# Fitting a nanobody to a helix and its flanking loops

A partly exposed helix offers a binder mixed chemistry: nonpolar side chains that are favorable to bury, beside polar groups that need new partners when water is displaced. Such a helix, bordered by charged loops, forms the site considered here on 6-carboxy-5,6,7,8-tetrahydropterin synthase from Poribacteria bacterium. None of these binders has been made or assayed; all structures and binding effects are predictions.

Target sequence: MSFLTFIFRFSWNYKERTLKTTVLVPFEFYASYSLSIRETSHTHHWTLKLFVTGIPRNGMVIDILKLREITNPHIERIANTYLNENEVLDQRQAENPTCEMLCMYFFSHVAPQLEGYDVELSGVEVEIREPEGNEWGSARLEVD

Starting nanobody (VHH): EVQLVESGGGLVQAGGSLRLSCVASGIDLSRAAMAWYRQPPGNERDWVATIILDFTAYADSVKGRFTVSRDNAKNTLYLQMNSLEPEDTATYYCWDILRKIWGQGTLVTVSS

Here is the predicted structure of the unmutated complex.
């Protein structure tokens, strides 16, 4: 290994070790859904977690208040609604409003609106909790 | 290298329709997370629509009038625009959300 090759490799490796930070921002809402068309409706507690990754500037990856401003309208459109008939969801999401489908809903609406913030929506997690029995489930959409 | 090339823009009367195309090379669009944006003259870019796998999302201003779709055989993303209004006048861009790659844009002018 020549001296120039060693210097070049050392310099390259140093630059590749730039630190990145992922901010986790949680949200909560209530919404109902049913396994059959209209006879049985279940209101559940839902938790959304957004994972936003970037290099901090002035101590922040993204202003959390701005992220909430971007995200809240998409929560408000589904909160306190019967998801199976909610017009905001596409047909496949409304037919099966699972944690996985809500991950896709939030990613599809939020990710493009982060374009100007030099960050990546690196993950979306949705959790549902049953009102009784403490049963819950979750899904996480991840970006490599 | 990944490249995105938009086409299909032009002049159209209000109430008319237009279909934009975005031809991709270097990526498999069937697995990509893609969006359409538009930049009205003298304004910032606005999100228009998203397509990821078979899932779609639309800005409120275009929902019900615009449809995003994909032809995997042609590796091409489409934006079908119906019931066009003068407020739809903009340069339209396709964008790869994960790779953060923009196309060159195609101009749509809607005349009253």
């Amino acid at each position: 290994m020549s001296f120039l090759t060693f210097i070049f490799r050392f310099s390259w490796n140093y630059k590749e070790r730039t630190l990145k930070t992922t901010v986790l921002v949680p949200f909560e809402f209530y919404a109902s859904y049913s396994l059959s068309i209209r006879e049985t409706s279940h209101t559940h507690h839902w938790t959304l977690k957004l994972f936003v990754t970037g290099i901090p500037r002035n101590g922040m990856v993204i202003d959390i208040l701005k992220l909430r401003e971007i995200t809240n309208p998409h929560i408000e459109r589904i909160a306190n609604t019967y998801l199976n008939e909610n017009e905001v969801l596409d047909q496949r999401q409304a037919e099966n409003p699972t944690c996985e489908m809500l991950c896709m809903y939030f990613f599809s609406h939020v990710a493009p609106q982060l374009e100007g913030y030099d960050v990546e929506l690196s993950g979306v997690e949705v959790e549902i909790r049953e009102p009784e029995g403490n049963e819950w489930g979750s899904a996480r959409l991840e970006v490599d | 290298e990944v490249q995105l090339v938009e086409s299909g823009g032009g002049l159209v009367q209000a109430g008319g329709s237009l279909r934009l195309s975005c031809v991709a090379s270097g990526i498999d669009l069937s697995r990509a997370a893609m969006a359409w944006y538009r930049q009205p003259p003298g304004n910032e870019r606005d999100w228009v629509a998203t397509i990821i796998l078979d899932f779609t999302a639309y800005a409120d201003s275009v929902k019900g009038r615009f449809t995003v779709s994909r032809d995997n055989a042609k590796n091409t993303l489409y934006l079908q625009m119906n019931s066009l209004e003068p407020e739809d006048t903009a340069t339209y861009y396709c964008w790869d959300i994960l790779r953060k790659i923009w196309g060159q844009g195609t101009l749509v002018t809607v005349s009253s």

Residues are numbered sequentially along each chain, without an antibody scheme. At the start, the binder's CDR2 loop lies across target helix residues M101 to H109 and reaches the loop around target D90. Framework residues Y37 and W47 meet target P112, while CDR3 touches target E115, V119 and V143. Each mutant is built from and compared with the working design, the best one so far.

## CDR2 at the target's D90 loop

The mutant T56V is expected to be a stronger binder and becomes the working design. Valine keeps threonine's branched shape but lacks its hydroxyl, and the backbone hydrogen bond from this CDR2 position moves from target D90 to Q91. Binder I52 gains contact with target L141, and binder F55 trades target Q93 for Y105 and S108. This reseating may outweigh the loss of binder D54's salt bridge to target R92 and binder Y37's contact with target E115.

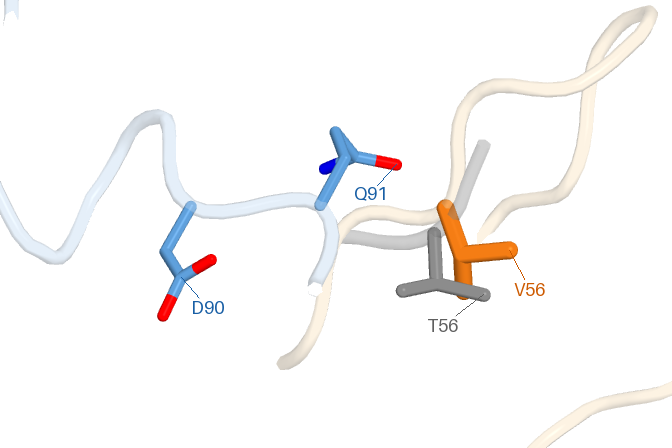
T56V beside target D90 and Q91, with the old side chain gray, the new one orange and target residues blue. Dashes in these pictures mark polar contacts in a single prediction; the discussion ignores those that don't recur across predictions.

## The helix face and its edges

With T50L + K100W, predicted binding is much weaker. In the working design, T50 of CDR2 rests against target S108 and hydrogen bonds to its backbone, while K100 of CDR3 bonds to the backbone of target V119. Leucine cannot supply such a bond, and tryptophan is far bulkier than lysine. Either could be responsible, as the mutant cannot be placed reliably on the target.

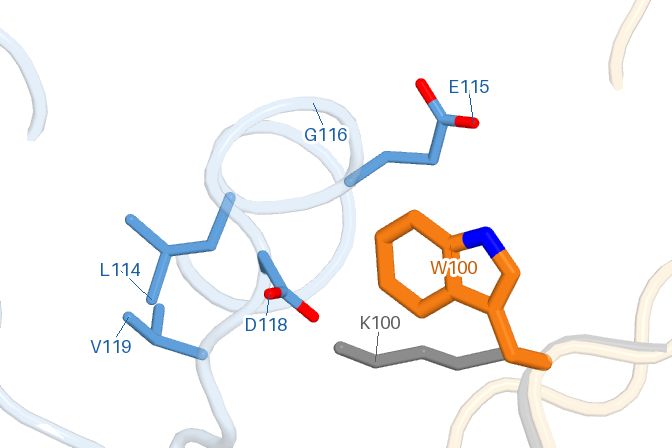
K100W, overlaid on the working design's pose, near target E115, D118 and V119.

F55D + I97L is expected to be a far weaker binder. Binder F55 normally covers target Q91, M101, M104, Y105 and S108, and I97 in CDR3 touches target F107. The new contacts are uncertain. Putting a small, charged aspartate where a ring covers methionines is plausibly costly, although the leucine may also contribute.

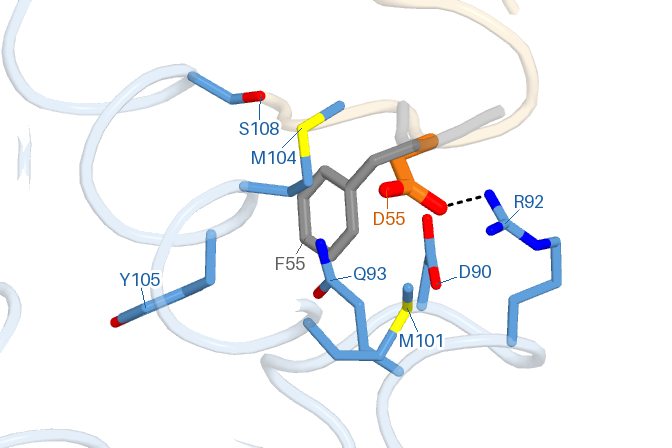
F55D among target D90, M101, M104, Y105 and S108.

Predicted binding is also much weaker for I52S + L53V, which has no dependable modelled position. In CDR2, I52 lies against target M104, F107 and L141, and its neighbor L53 shares M104. Both replacements shorten the side chain and serine adds polarity, so the pair probably covers this nonpolar patch poorly.

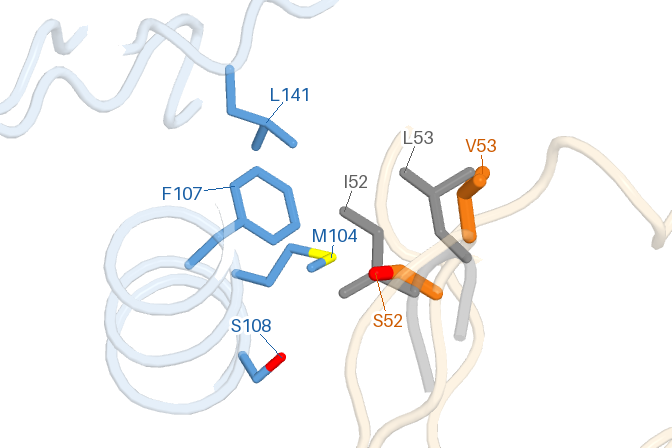
I52S + L53V, superimposed on the earlier pose, with target M104, F107 and L141.

T50K + F55M gives far weaker predicted binding. Both original binder residues touch target S108, and where their replacements would sit is unresolved. A long, charged lysine may not fit the space that threonine occupies, and flexible methionine may be a poor substitute for a flat ring.

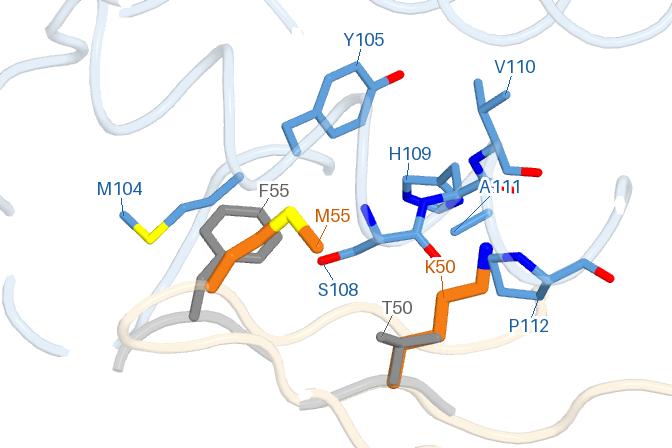
T50K + F55M, placed in the working design's pose, along target M104, Y105, S108 and H109.

## CDR2 over target M104 and F107

L53Y + F55Y is expected to be a stronger binder, and both replacements are carried forward. Binder Y53 touches target M104, as leucine does. Binder Y55 keeps the ring's helix contacts, meets target D90 and Q93 in place of Q91, and hydrogen bonds to the D90 backbone. The binder's backbone also gains bonds, from D54 to target R92 and Q93 and from V56 to target D90. Tyrosine at 55 seems suited to the boundary between nonpolar helix and polar loop, but this pair does not isolate its effect.

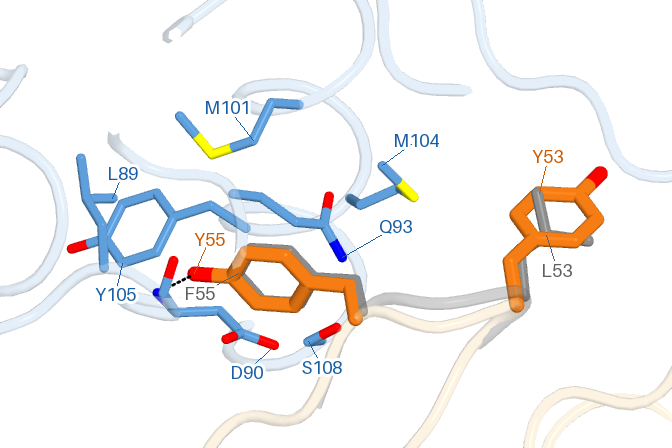
L53Y + F55Y with target D90, Q93, M101, M104 and Y105.

For S30R + I52V, predicted binding is stronger, making this the working design. Neither serine nor arginine at CDR1 position 30 contacts the target consistently. Binder V52 keeps target F107 but gives up M104 and L141, while target Q93 loses its hydrogen bond with binder D54 and its contact with binder Y55. These losses do not explain the gain, and neither replacement can be credited alone.

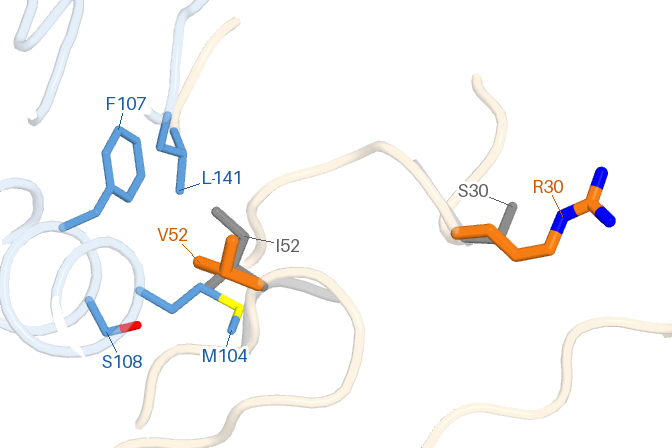
S30R + I52V, shown with target M104, F107, S108 and L141.

The mutant A33D + I97P is expected to be a much weaker binder. A33 in CDR1 and I97 in CDR3 both lean on target F107, and no trustworthy arrangement emerges once they are replaced. Aspartate would bring charge against a nonpolar ring, while proline could distort the CDR3 backbone.

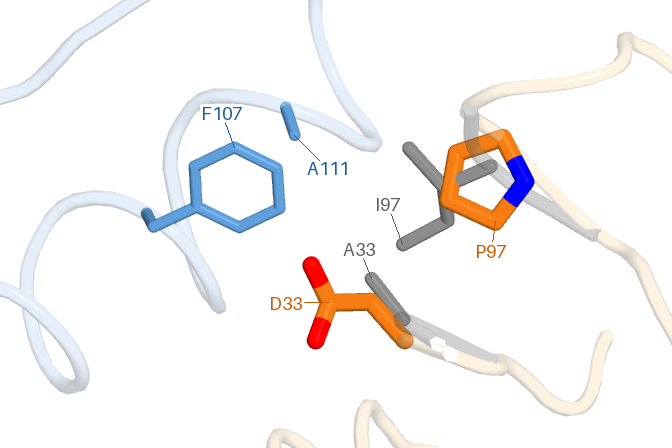
A33D + I97P, mapped onto the earlier pose, beside target F107 and A111.

## The junction of helix and loop

Y53L + V56T restores two starting residues, and predicted binding is weaker. Binder L53 still touches target M104. Binder T56 keeps the backbone bond to target D90 and adds a side-chain bond to it, and binder Y37 gains packing against target P112. The contacts therefore offer no clear explanation. One possibility is that the new hydrogen bond fails to repay the cost of removing water from its partners.

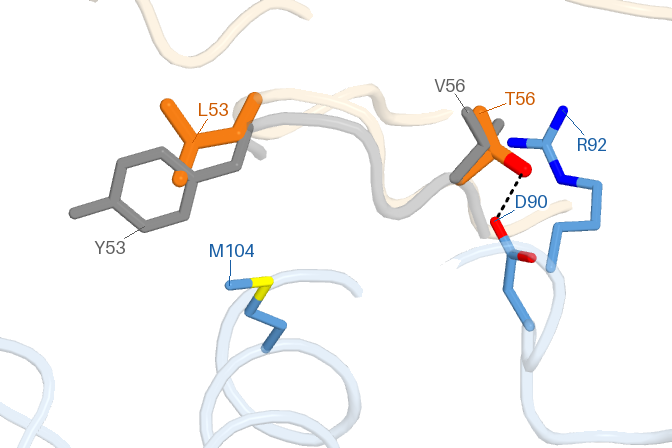
Y53L + V56T near target D90, R92 and M104.

With Y55I + A57L, the nanobody is expected to be a far weaker binder, and its placement becomes uncertain. Binder Y55 links the target helix to D90, while A57 in CDR2 sits against target H109. Isoleucine has neither the ring nor the hydroxyl that make this link, and leucine may crowd the space that alanine fills.

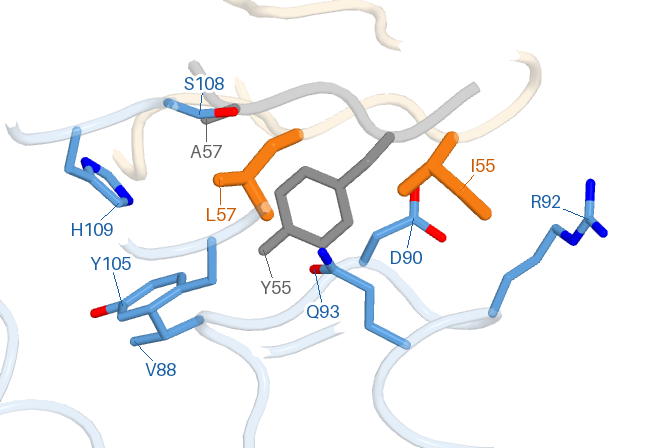
Y55I + A57L with target D90, Y105, S108 and H109.

Y55E alone makes predicted binding much weaker. The glutamate reaches target Q93, M101 and M104, but loses Y105, S108 and the bond to the D90 backbone. Its negative charge also lies close to that of target D90. Repulsion and reduced helix coverage probably both matter, and a new contact between binder A57 and target S108 does not compensate.

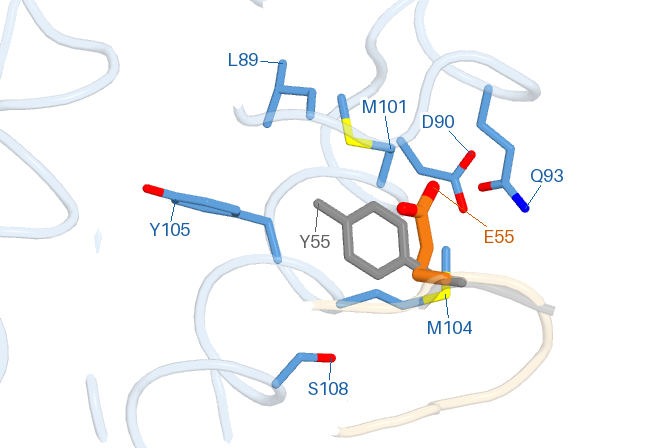
Y55E amid target D90, Q93, M101, M104 and Y105.

A57N is expected to give a much weaker binder. Asparagine retains alanine's contact with target H109 and adds packing and a hydrogen bond at S108. However, binder Y55 shifts toward target R92 and Q93, losing Y105, S108 and its bond to the D90 backbone. The larger residue appears to gain its own contacts by displacing a more valuable neighbor.

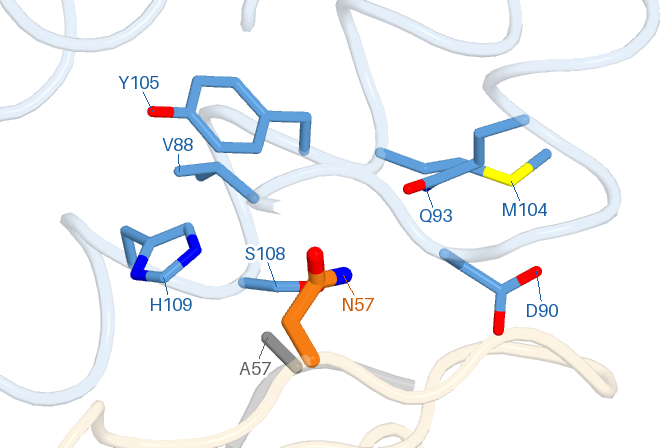
A57N beside target D90, Y105, S108 and H109.

## Side chains across CDR2 and CDR3

Y53F + W95L leaves predicted binding essentially unchanged, so the working design is retained. Binder F53 meets target M104 just as tyrosine does, and binder D54 regains a backbone bond to target Q93. In CDR3, W95 rests on target E115, which leucine only grazes. Neither the hydroxyl at 53 nor the large ring at 95 seems essential, though opposing effects could be cancelling.

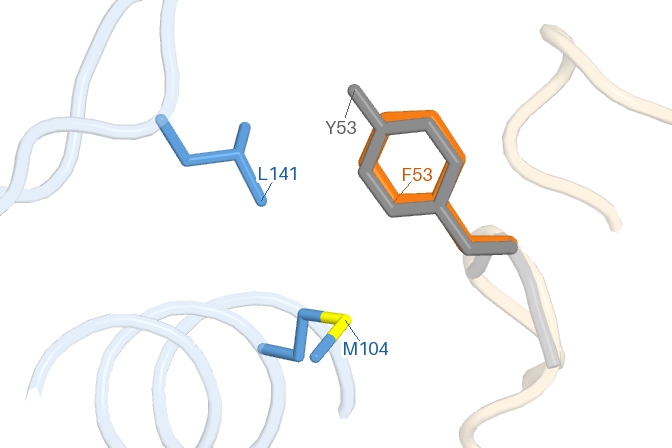
Y53F with target M104 and L141.

For V52Y + Y55F, predicted binding is far weaker, with no reliable bound geometry. Binder V52 ordinarily contacts target F107, where tyrosine may be too large. Phenylalanine at 55 cannot hydrogen bond to target D90, but earlier working designs accommodate it, so crowding at 52 is the likelier cause of so large a drop.

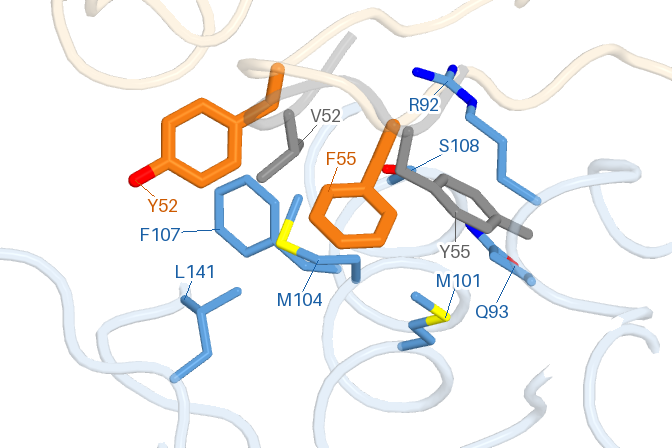
V52Y + Y55F, overlaid on the working design's pose, near target M101, M104, F107 and L141.

Y55F + K100L is expected to be a weaker binder. Binder F55 preserves the contacts with target M101, M104, Y105 and S108 but lets go of D90, and the backbone bonds from binder D54 and V56 to that loop disappear. Binder L100 has no lasting target contact, whereas lysine bonds to the backbone of target V119. Looser attachment at either edge of the site could account for the result.

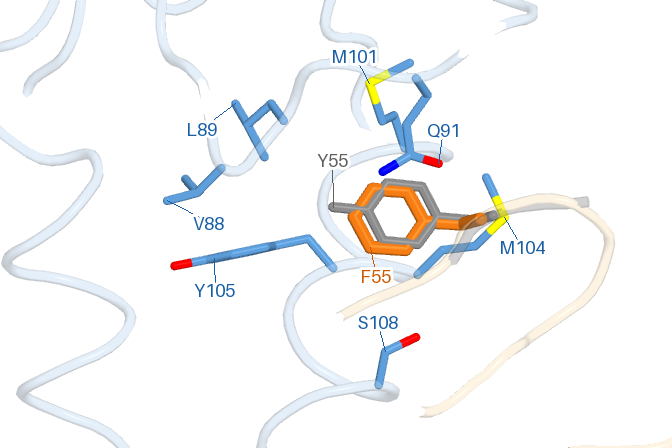
Y55F among target Q91, M101, M104, Y105 and S108.

## The whole interface

The best design carries S30R + I52V + L53Y + F55Y + T56V. It is expected to be a much stronger binder than the starting nanobody, and its interface is modelled with confidence.

Final sequence: EVQLVESGGGLVQAGGSLRLSCVASGIDLRRAAMAWYRQPPGNERDWVATIVYDYVAYADSVKGRFTVSRDNAKNTLYLQMNSLEPEDTATYYCWDILRKIWGQGTLVTVSS

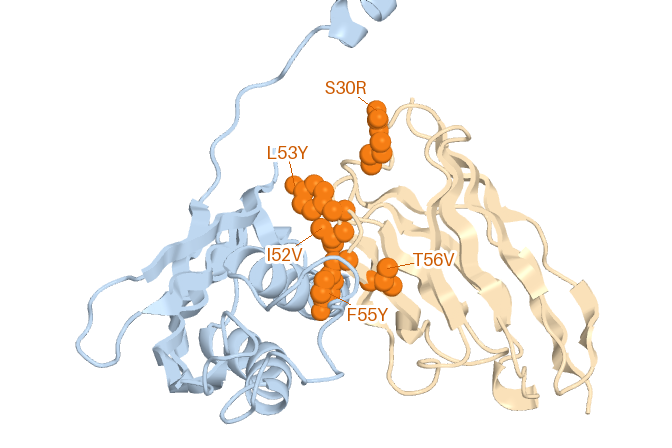
The final complex, with the target pale blue, the binder pale orange and side chains that differ from the start as orange spheres.

The predictions favor a binder that covers the helix's nonpolar face and hydrogen bonds to the backbone around it. At binder position 55 they favor an aromatic ring, apparently best as tyrosine, which spans target M101, M104, Y105 and S108 while bonding to D90. Beside it, valine is preferred to threonine at 56, and small alanine suits 57. Target F107 is met by the binder's nonpolar A33, V52 and I97, and target M104 by a ring at binder position 53.

Binder T50 and K100 supply bonds to the target backbone and seem worth keeping, although neither is replaced alone. The framework adds Y37 and W47 at target P112, and salt bridges from R45 to target E115 and from D60 to target R77, whose importance remains unexamined.

The predictions argue most directly against negative charge at binder position 55 and a larger, polar residue at 57. Paired replacements also suggest avoiding charge or polarity against target F107, and added bulk at binder positions 50 and 52. An extra hydrogen bond is not favored when it unseats the ring lying across the helix.